The site on this alpha/beta fold hydrolase from Enterobacteriaceae posed a mixed chemical problem. Its strands and loops placed hydrophobic side chains among acidic and basic ones, so an antibody Fv had to cover nonpolar surface while accommodating both charges and exposed backbone. All structures and binding outcomes here were computed, and no affinity measurement supports them.

Target sequence: MNTIYERGASPFIPGFELRDVVLENGIMLRVAIGGSGAPLVMLHGHPQNHVTWRKVAPELAKYYTVILPDLRGYGDSSKPASDETHRPYSKRVMANDIVMLMNALQIQTFSFIGDG

Starting Fv: VH: EVQLVESGPALVKPTQTLTLTCSFSGFSLSTSGVDISWIRQPPGKALEWLALIVVEKIKDYITYSSSLKTRLTISKDTSKSQVVLTMTNMDPVDTATYYCARRLVVGGIVWRAFGLWGRGTLVTVSS VL: QPVLTQPPSASGTPGQRVTISCSGSSSNIGKYLVSWYQQVPGTAPKLLIYGNNKRPSGVPDRFSGSKSATSASLAISGLQSEDEADYYCAADDDSGPLAYVFGGGTKLTVL

Co-folded model of the target and the binder:
Amino acid sequence: MNTIYERGASPFIPGFELRDVVLENGIMLRVAIGGSGAPLVMLHGHPQNHVTWRKVAPELAKYYTVILPDLRGYGDSSKPASDETHRPYSKRVMANDIVMLMNALQIQTFSFIGDG
Amino acid sequence: EVQLVESGPALVKPTQTLTLTCSFSGFSLSTSGVDISWIRQPPGKALEWLALIVVEKIKDYITYSSSLKTRLTISKDTSKSQVVLTMTNMDPVDTATYYCARRLVVGGIVWRAFGLWGRGTLVTVSS
Amino acid sequence: QPVLTQPPSASGTPGQRVTISCSGSSSNIGKYLVSWYQQVPGTAPKLLIYGNNKRPSGVPDRFSGSKSATSASLAISGLQSEDEADYYCAADDDSGPLAYVFGGGTKLTVL
């Protein structure tokens, strides 16, 4: 069972709660979660963070359980050092973080929206 | 019954390395999502958080107080049900009671609050 | 200098209500949840309040917590002699990942 720390209400996105989720690979992701219904994950692009979704997420939360992570290296999530291979920030590694996040939240199926 | 017990030397000389052990029963570090923190309290002074380890399946999450991180190392020994804190270059200002503590879980929710504490161990740093 | 500021002492008589303040900033109390701990001299701290205003099992309901902006308050109603102890507020802080800070503590005397 993963450790999910309750951090309190989002100061930026009305109706959303902040959580810090420690993944199986030792990465910690900050996540804003709000709404009810089918899970919808919204992924920010470079160099943003989850707050980029603040204008649309509350409306979507009327219909979905909306999940807004800060990707590794961004916002308040873990920022592991990059090396010359750039493997710690490969698309495959970052996608695996999202799979681990969904597992930690006990979500097996979800839709997603990406920005970039 | 869940218990935490700190152990280590009562007296350390300046510049020496302190090694403290948190021994626990009633839960296992072999399962993911278990955490231990170290907190200290100088005599008559405030509590100070030092370090956290969160046990995970592939790699543990570890973080330290920013002011002390160059002196601290936290590790686990799953087979002994222990967490170990090492603090280098001890100084008389590091004289304190050292506690290990565990997060509060209520209703399946993990809270940033320490619901379980050991009794503490006093470490005096003196020539 | 503790990151969270508390009065160094407080006092009351049995049966009275006492409040203990905790002043922080936007990088801790203004952003994160507040906890309170009771420490009887010579013993380990005991959690009284978590999540701003919630009590763990076994803590009497005469203890209550609240938070407004960057400040928090612990209230003790129906003060009893056994409440004589040190009280610490605490919160997460942006000084580091999952960093945690305590107030300087308040010595409560029951007259």
């Amino acid at each position: 069972m993963n450790t999910i720390y309750e951090r309190g209400a989002s100061p930026f996105i009305p109706g959303f709660e902040l959580r810090d989720v420690v993944l199986e690979n030792g990465i910690m992701l900050r996540v804003a979660i709000g709404g009810s219904g089918a899970p919808l994950v919204m992924l920010h692009g470079h160099p943003q963070n989850h707050v980029t979704w603040r204008k649309v997420a509350p409306e979507l939360a009327k219909y979905y359980t909306v999940i807004l992570p800060d990707l590794r290296g961004y916002g308040d999530s873990s920022k592991p050092a990059s090396d010359e291979t750039h493997r710690p920030y490969s698309k495959r590694v970052m996608a695996n973080d999202i799979v681990m996040l969904m597992n930690a939240l006990q979500i097996q199926t979800f839709s997603f929206i990406g920005d970039g | 019954e869940v218990q935490l017990v700190e152990s280590g030397p009562a007296l350390v000389k300046p510049t020496q390395t302190l090694t403290l052990t948190c021994s626990f029963s009633g839960f296992s570090l072999s399962t993911s999502g278990v955490d231990i923190s170290w907190i200290r309290q100088p005599p008559g002074k405030a509590l100070e958080w030092l370090a956290l380890i969160v046990v995970e399946k592939i790699k543990d999450y570890i973080t330290y107080s920013s002011s002390l991180k160059t002196r601290l190392t936290i590790s686990k020994d799953t087979s002994k049900s222990q967490v170990v804190l090492t603090m280098t270059n001890m100084d008389p200002v590091d004289t304190a009671t050292y506690y290990c503590a565990r997060r509060l879980v209520v209703g399946g929710i993990v809270w940033r609050a320490f619901g379980l504490w050991g009794r503490g161990t006093l470490v005096t740093v003196s020539s | 200098q503790p990151v969270l500021t508390q009065p160094p002492s407080a006092s009351g008589t049995p049966g009275q209500r006492v409040t203990i303040s905790c002043s922080g900033s936007s990088s801790n109390i203004g952003k994160y949840l507040v906890s309170w701990y009771q420490q009887v001299p010579g013993t380990a701290p005991k959690l009284l309040i978590y999540g701003n205003n919630k009590r763990p099992s076994g803590v009497p309901d005469r203890f209550s917590g609240s938070k407004s902006a960057t400040s928090a308050s612990l209230a003790i109603s129906g003060l009893q002699s056994e409440d004589e102890a040190d009280y610490y507020c605490a919160a997460d802080d942006d000084s580091g990942p999952l960093a945690y800070v305590f107030g300087g503590g308040t010595k409560l005397t029951v007259l």

Numbering ran sequentially along each chain, not by an antibody convention. Binder residues carry the label VH or VL, and each variant was built on and compared with the incumbent, the best design up to that point.

The first variant, VL Leu98 to Phe, was predicted to bind much worse. The CDR-L3 leucine had rested against target Tyr5, whereas the phenylalanine variant could not be placed reliably. A larger, rigid ring may not have fitted the available space.

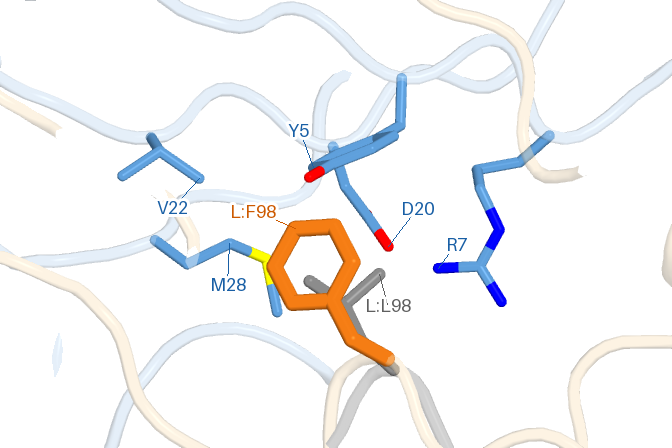
VL Leu98 to Phe is overlaid on the earlier pose near target Tyr5 and Met28, with the old side chain gray, the new one orange and target residues blue. Each close-up shows one of several predicted models, with close polar atoms joined by dashes; the text counts only contacts that most of the models share.

Mutating VH Ile58 to Ala was predicted to be severely damaging. This CDR-H2 residue had formed a backbone-to-backbone hydrogen bond with target Glu24 and also packed against it. No dependable complex emerged with alanine. Since alanine retains the same backbone groups, the loss of side-chain packing was the likelier cause.

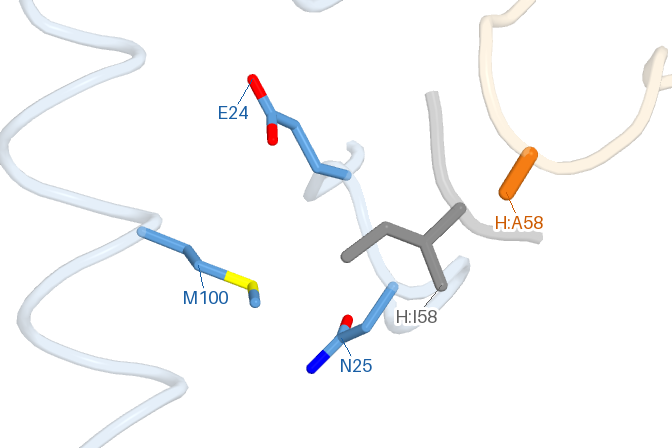
VH Ile58 to Ala is shown with target Glu24 and Asn25.

A variant combining VH Glu56 to Thr, VH Ile58 to Glu and VL Asp92 to Glu was predicted to bind far worse. VH Glu56 had lain against target Val22, Leu23 and Glu24, VH Ile58 had paired with target Glu24, and VL Asp92 in CDR-L3 had formed a salt bridge with target Arg7. The variant's binding mode was uncertain, and no single mutation could be blamed.

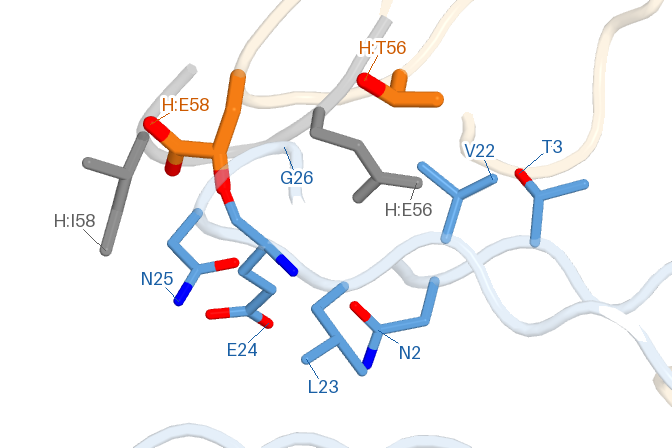
VH Glu56 to Thr and VH Ile58 to Glu are shown beside target Val22 through Gly26.

With VH Gly33 to Leu, predicted binding was again much worse. The backbone of this CDR-H1 glycine had hydrogen-bonded to target Met1 and Thr3, and the variant had no well-defined pose. An added side chain plausibly obstructed that close approach to the target's N-terminus.

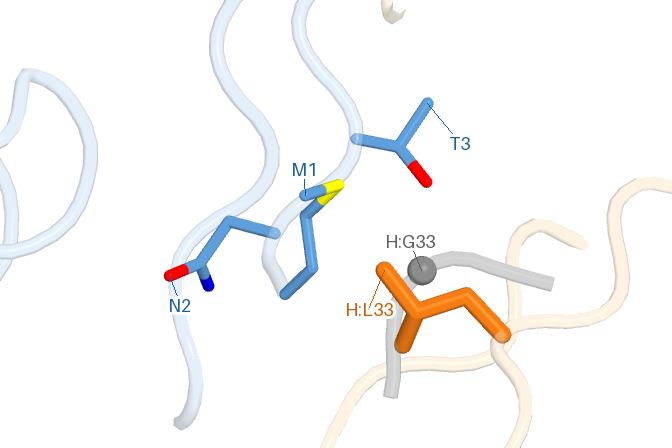
VH Gly33 to Leu is superimposed on the earlier pose with target Met1, Asn2 and Thr3.

VH Tyr61 to Lys was predicted to be highly damaging. The CDR-H2 ring had covered target Val22, Gly26 and Met28, and no credible arrangement was found with lysine. A flexible, charged side chain was probably a poor match for this nonpolar patch.

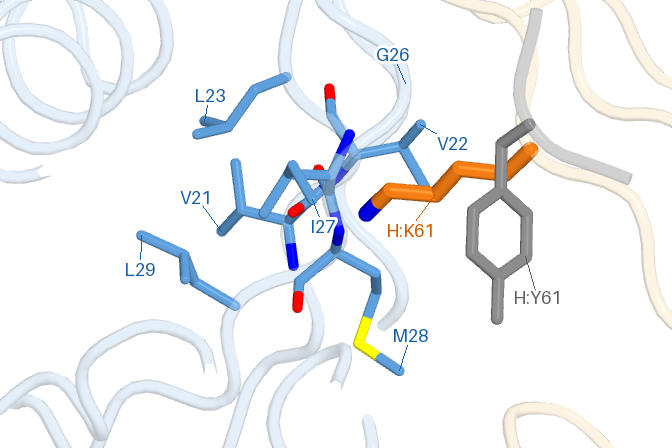
VH Tyr61 to Lys is overlaid on the earlier pose near target Val22, Gly26 and Met28.

The VL Tyr32 to Asn variant was predicted to bind worse. The CDR-L1 tyrosine had packed against target Arg7, but asparagine made no persistent contact, and the binder shifted. Target Tyr5 exchanged its hydrogen bond with VH Asp35 for one with VH Glu56, while packing on target Val22 by VH Val54 and on target Leu23 by VH Glu56 was lost. The ring, a good partner for arginine, may have helped fix the orientation.

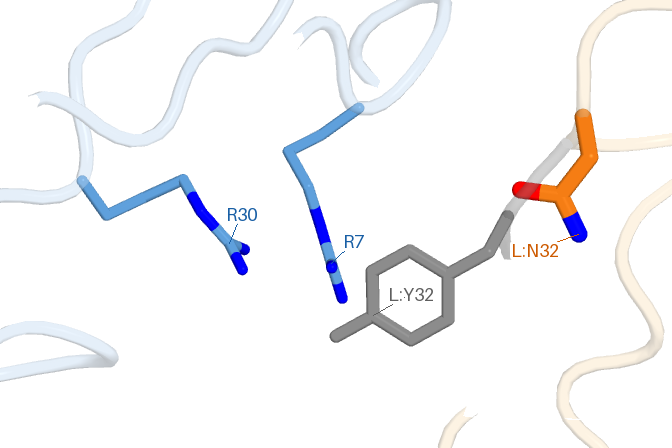
VL Tyr32 to Asn is shown with target Arg7 and Arg30.

VH Trp111 to Tyr was predicted to be advantageous, and this variant became the incumbent. Both aromatic residues packed against target Glu6 from CDR-H3, so the contacts did not explain the gain. The smaller, more polar ring may have sat more comfortably beside the carboxylate.

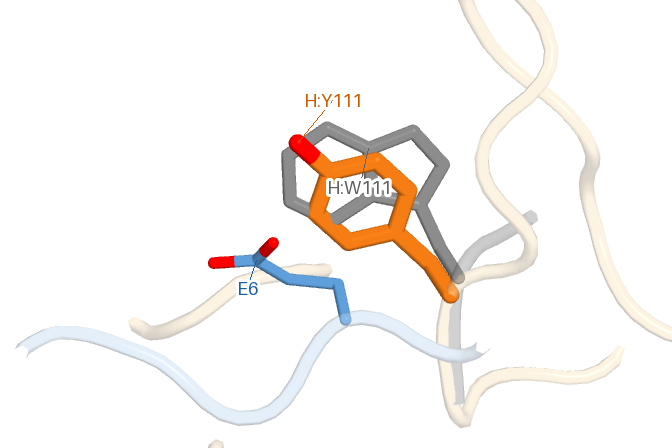
VH Trp111 to Tyr is shown next to target Glu6.

On this new background, VH Leu52 to Val was predicted to bind far worse. The CDR-H2 leucine had only grazed target Tyr5, yet the valine variant lacked a reliable pose. So marginal a contact could hardly account for the result.

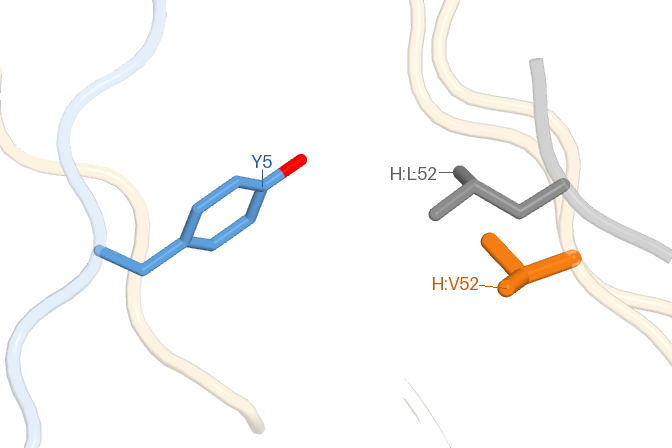
VH Leu52 to Val is shown near target Tyr5.

Replacing VH Gly108 with Asn was also predicted to be strongly damaging. The glycine had made no lasting contact with the target, but the complex became poorly defined without it. One possibility was that CDR-H3 needed a backbone conformation that glycine adopts most easily.

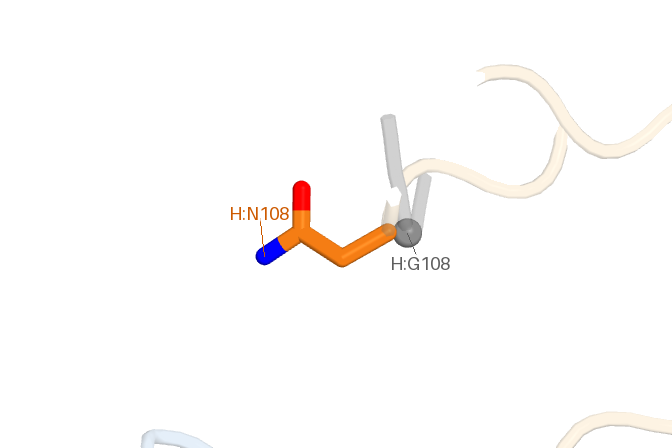
VH Gly108 to Asn is superimposed on the earlier pose, with no target residue close enough to be drawn.

VH Leu52 to Asn was predicted to be tolerated, with little change, and the incumbent was retained. The faint contact with target Tyr5 disappeared, while VH Arg112 gained packing against target Arg7. Hydrophobicity therefore seemed unnecessary here. Leucine and asparagine both branch at the gamma carbon, so valine's branch nearer the backbone may have been its liability.

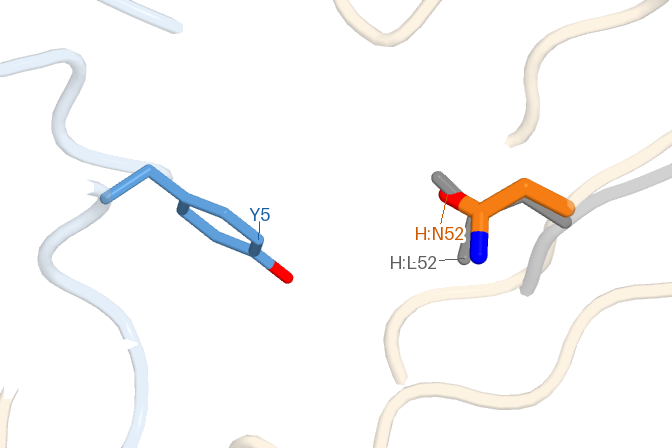
VH Leu52 to Asn is shown near target Tyr5.

For VL Leu98 to Pro, the prediction was much worse binding. In the incumbent, leucine touched target Tyr5 and Met28; proline held neither, and the binder moved. Hydrogen bonds appeared from VH Ser32 to target Thr3 and from VH Glu56 to target Tyr5, and VH Ile58 reached target Gly26. However, the bond from VH Asp35 to target Tyr5 was lost, as was packing on target Thr3 and Leu23. Together with the phenylalanine result, this suggested a need for leucine's particular reach and shape.

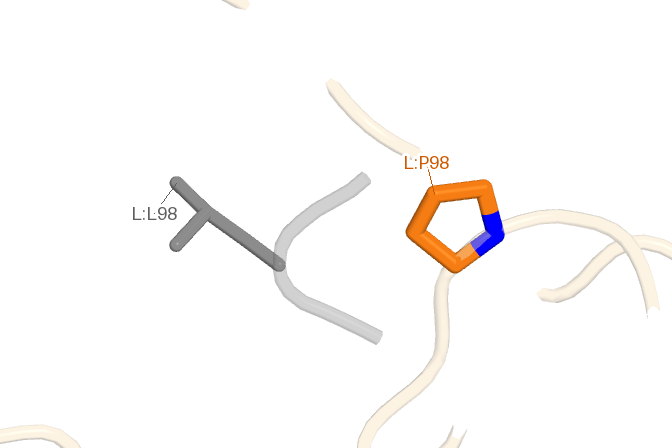
VL Leu98 to Pro is shown with the old binder laid onto the new pose and no target residue near enough to appear.

The combination of VH Asp60 to Leu, VH Tyr61 to Arg and VH Gly108 to Ser was predicted to bind far worse. VH Asp60 had brushed target Gly26, VH Tyr61 had covered target Val22 and Met28, and VH Gly108 had no regular partner. No trustworthy pose resulted. The effects could not be separated, although they agreed with the earlier sensitivity of VH positions 61 and 108.

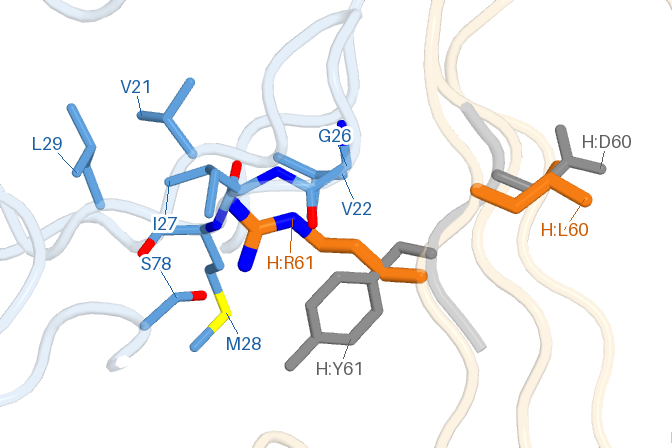
VH Tyr61 to Arg and VH Asp60 to Leu are overlaid on the earlier pose near target Val22, Gly26 and Met28.

VH Ile109 to Leu was predicted to bind better and was carried forward. Leucine preserved this CDR-H3 position's packing on target Ile4 and Glu6 and additionally reached target Arg19. Moving the branch outward may have extended the contact surface without adding volume.

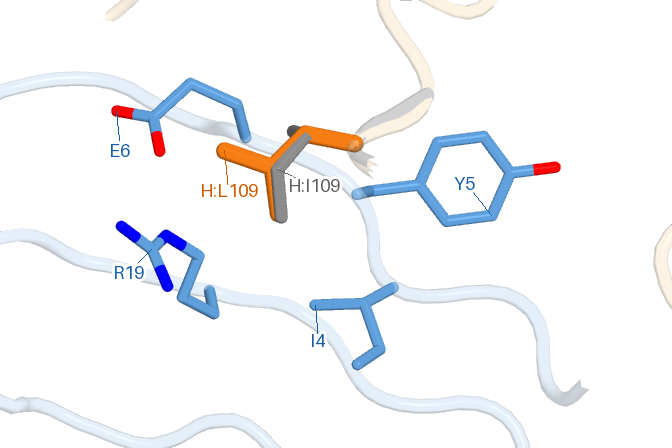
VH Ile109 to Leu is shown with target Ile4, Glu6 and Arg19.

Together, VH Asp35 to Asn, VH Glu56 to Gln and VH Arg103 to Phe were predicted to be advantageous, giving a new incumbent. VH Asn35 in CDR-H1 kept only a slight contact with target Tyr5 in place of the hydrogen bond. VH Phe103 in CDR-H3 packed on that tyrosine, where arginine had by then made no stable contact. VH Gln56 retained its packing and added hydrogen bonds to the backbone of target Val22 and Leu23, plausibly because an amide can donate where a carboxylate cannot. It also removed a negative charge beside target Glu24.

Elsewhere, VH Val105 and Val110 gained packing on target Asn2, and VH Arg112 lay near the like charge of target Arg7. The hydrogen bond from VH Ser32 to target Met1 was lost, along with packing on target Thr3. The benefit could be credited only to the three mutations jointly.

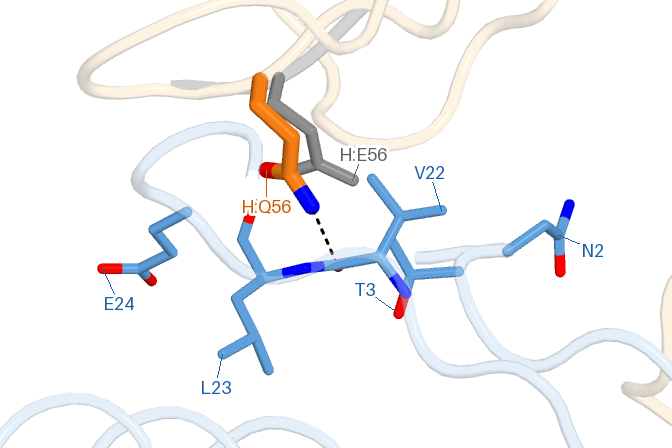
VH Glu56 to Gln is shown with target Val22, Leu23 and Glu24.

VH Ile58 to Glu, now made alone, was predicted to leave binding about the same and was not adopted. Glutamate kept the backbone bond and packing with target Glu24 and also touched target Asn25, perhaps offsetting repulsion between the two carboxylates. Given the alanine result, side-chain bulk appeared to matter more than hydrophobicity, although the backgrounds differed.

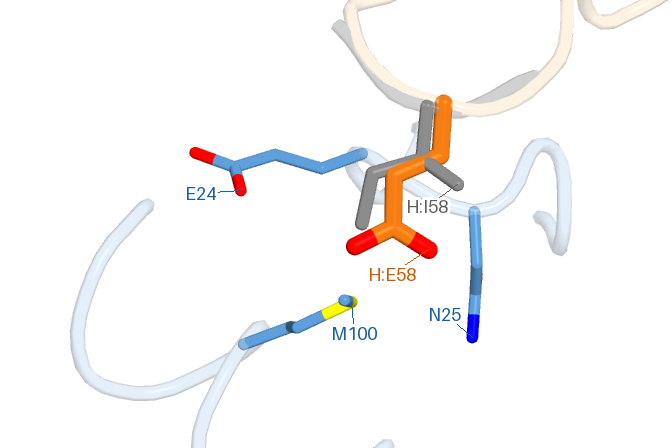
VH Ile58 to Glu is shown with target Glu24 and Asn25.

Reverting VH Leu109 to Ile was predicted to be tolerated, with no clear difference, so leucine stayed. Isoleucine maintained packing on target Ile4 and Glu6 but lost target Arg19. That extra contact thus seemed dispensable in this background, which tempered the earlier advantage of leucine.

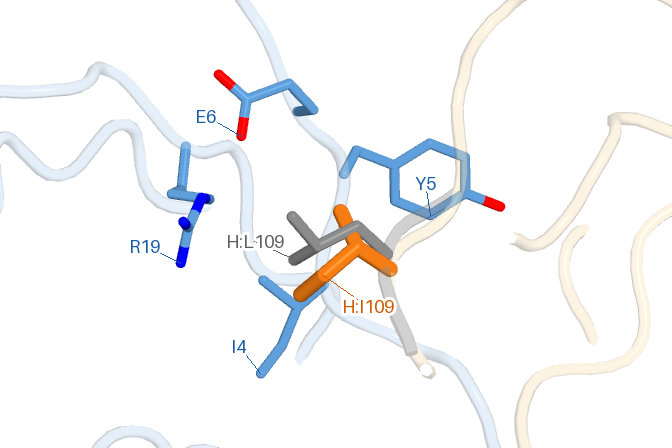
VH Leu109 to Ile is shown with target Ile4, Glu6 and Arg19.

The best design overall carried five mutations, all in VH: Asp35 to Asn, Glu56 to Gln, Arg103 to Phe, Ile109 to Leu and Trp111 to Tyr. It was predicted to bind far better than the starting Fv, with a confidently modelled interface.

Final Fv: VH: EVQLVESGPALVKPTQTLTLTCSFSGFSLSTSGVNISWIRQPPGKALEWLALIVVQKIKDYITYSSSLKTRLTISKDTSKSQVVLTMTNMDPVDTATYYCARFLVVGGLVYRAFGLWGRGTLVTVSS VL: QPVLTQPPSASGTPGQRVTISCSGSSSNIGKYLVSWYQQVPGTAPKLLIYGNNKRPSGVPDRFSGSKSATSASLAISGLQSEDEADYYCAADDDSGPLAYVFGGGTKLTVL

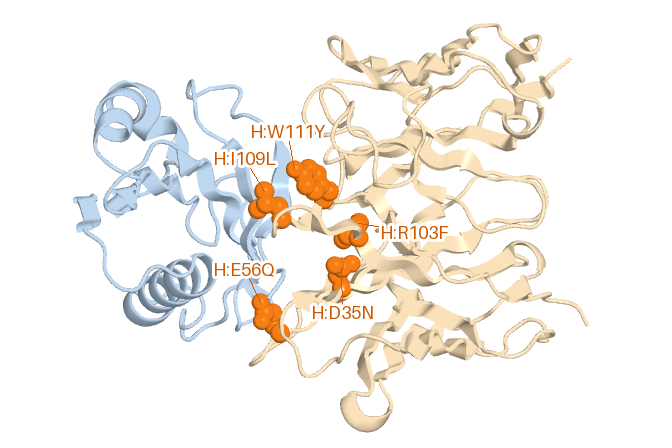
The whole final complex is shown with the target pale blue, the binder pale orange and side chains that differ from the start as orange spheres.

The predictions favored a binder that gripped two stretches of target backbone. Along target Ile4 to Arg7, this meant backbone pairing through VH Val110, an aliphatic residue at VH 109 and tyrosine rather than tryptophan at VH 111. VL Tyr32 and Asp92 met target Arg7 with a ring and a negative charge. Along target Val22 to Met28, the favored features were backbone pairing through VH 58 and 59, a side chain larger than alanine at VH 58, an aromatic ring at VH 61 and leucine at VL 98. Neutral amides at VH 35 and 56 and phenylalanine at VH 103, against target Tyr5, were favored as a set.

The predictions argued against replacing the glycines at VH 33 and 108, introducing valine at VH 52, putting a positive charge on the nonpolar patch at target Val22 and Met28, or giving up the ring at VL 32 or the leucine at VL 98.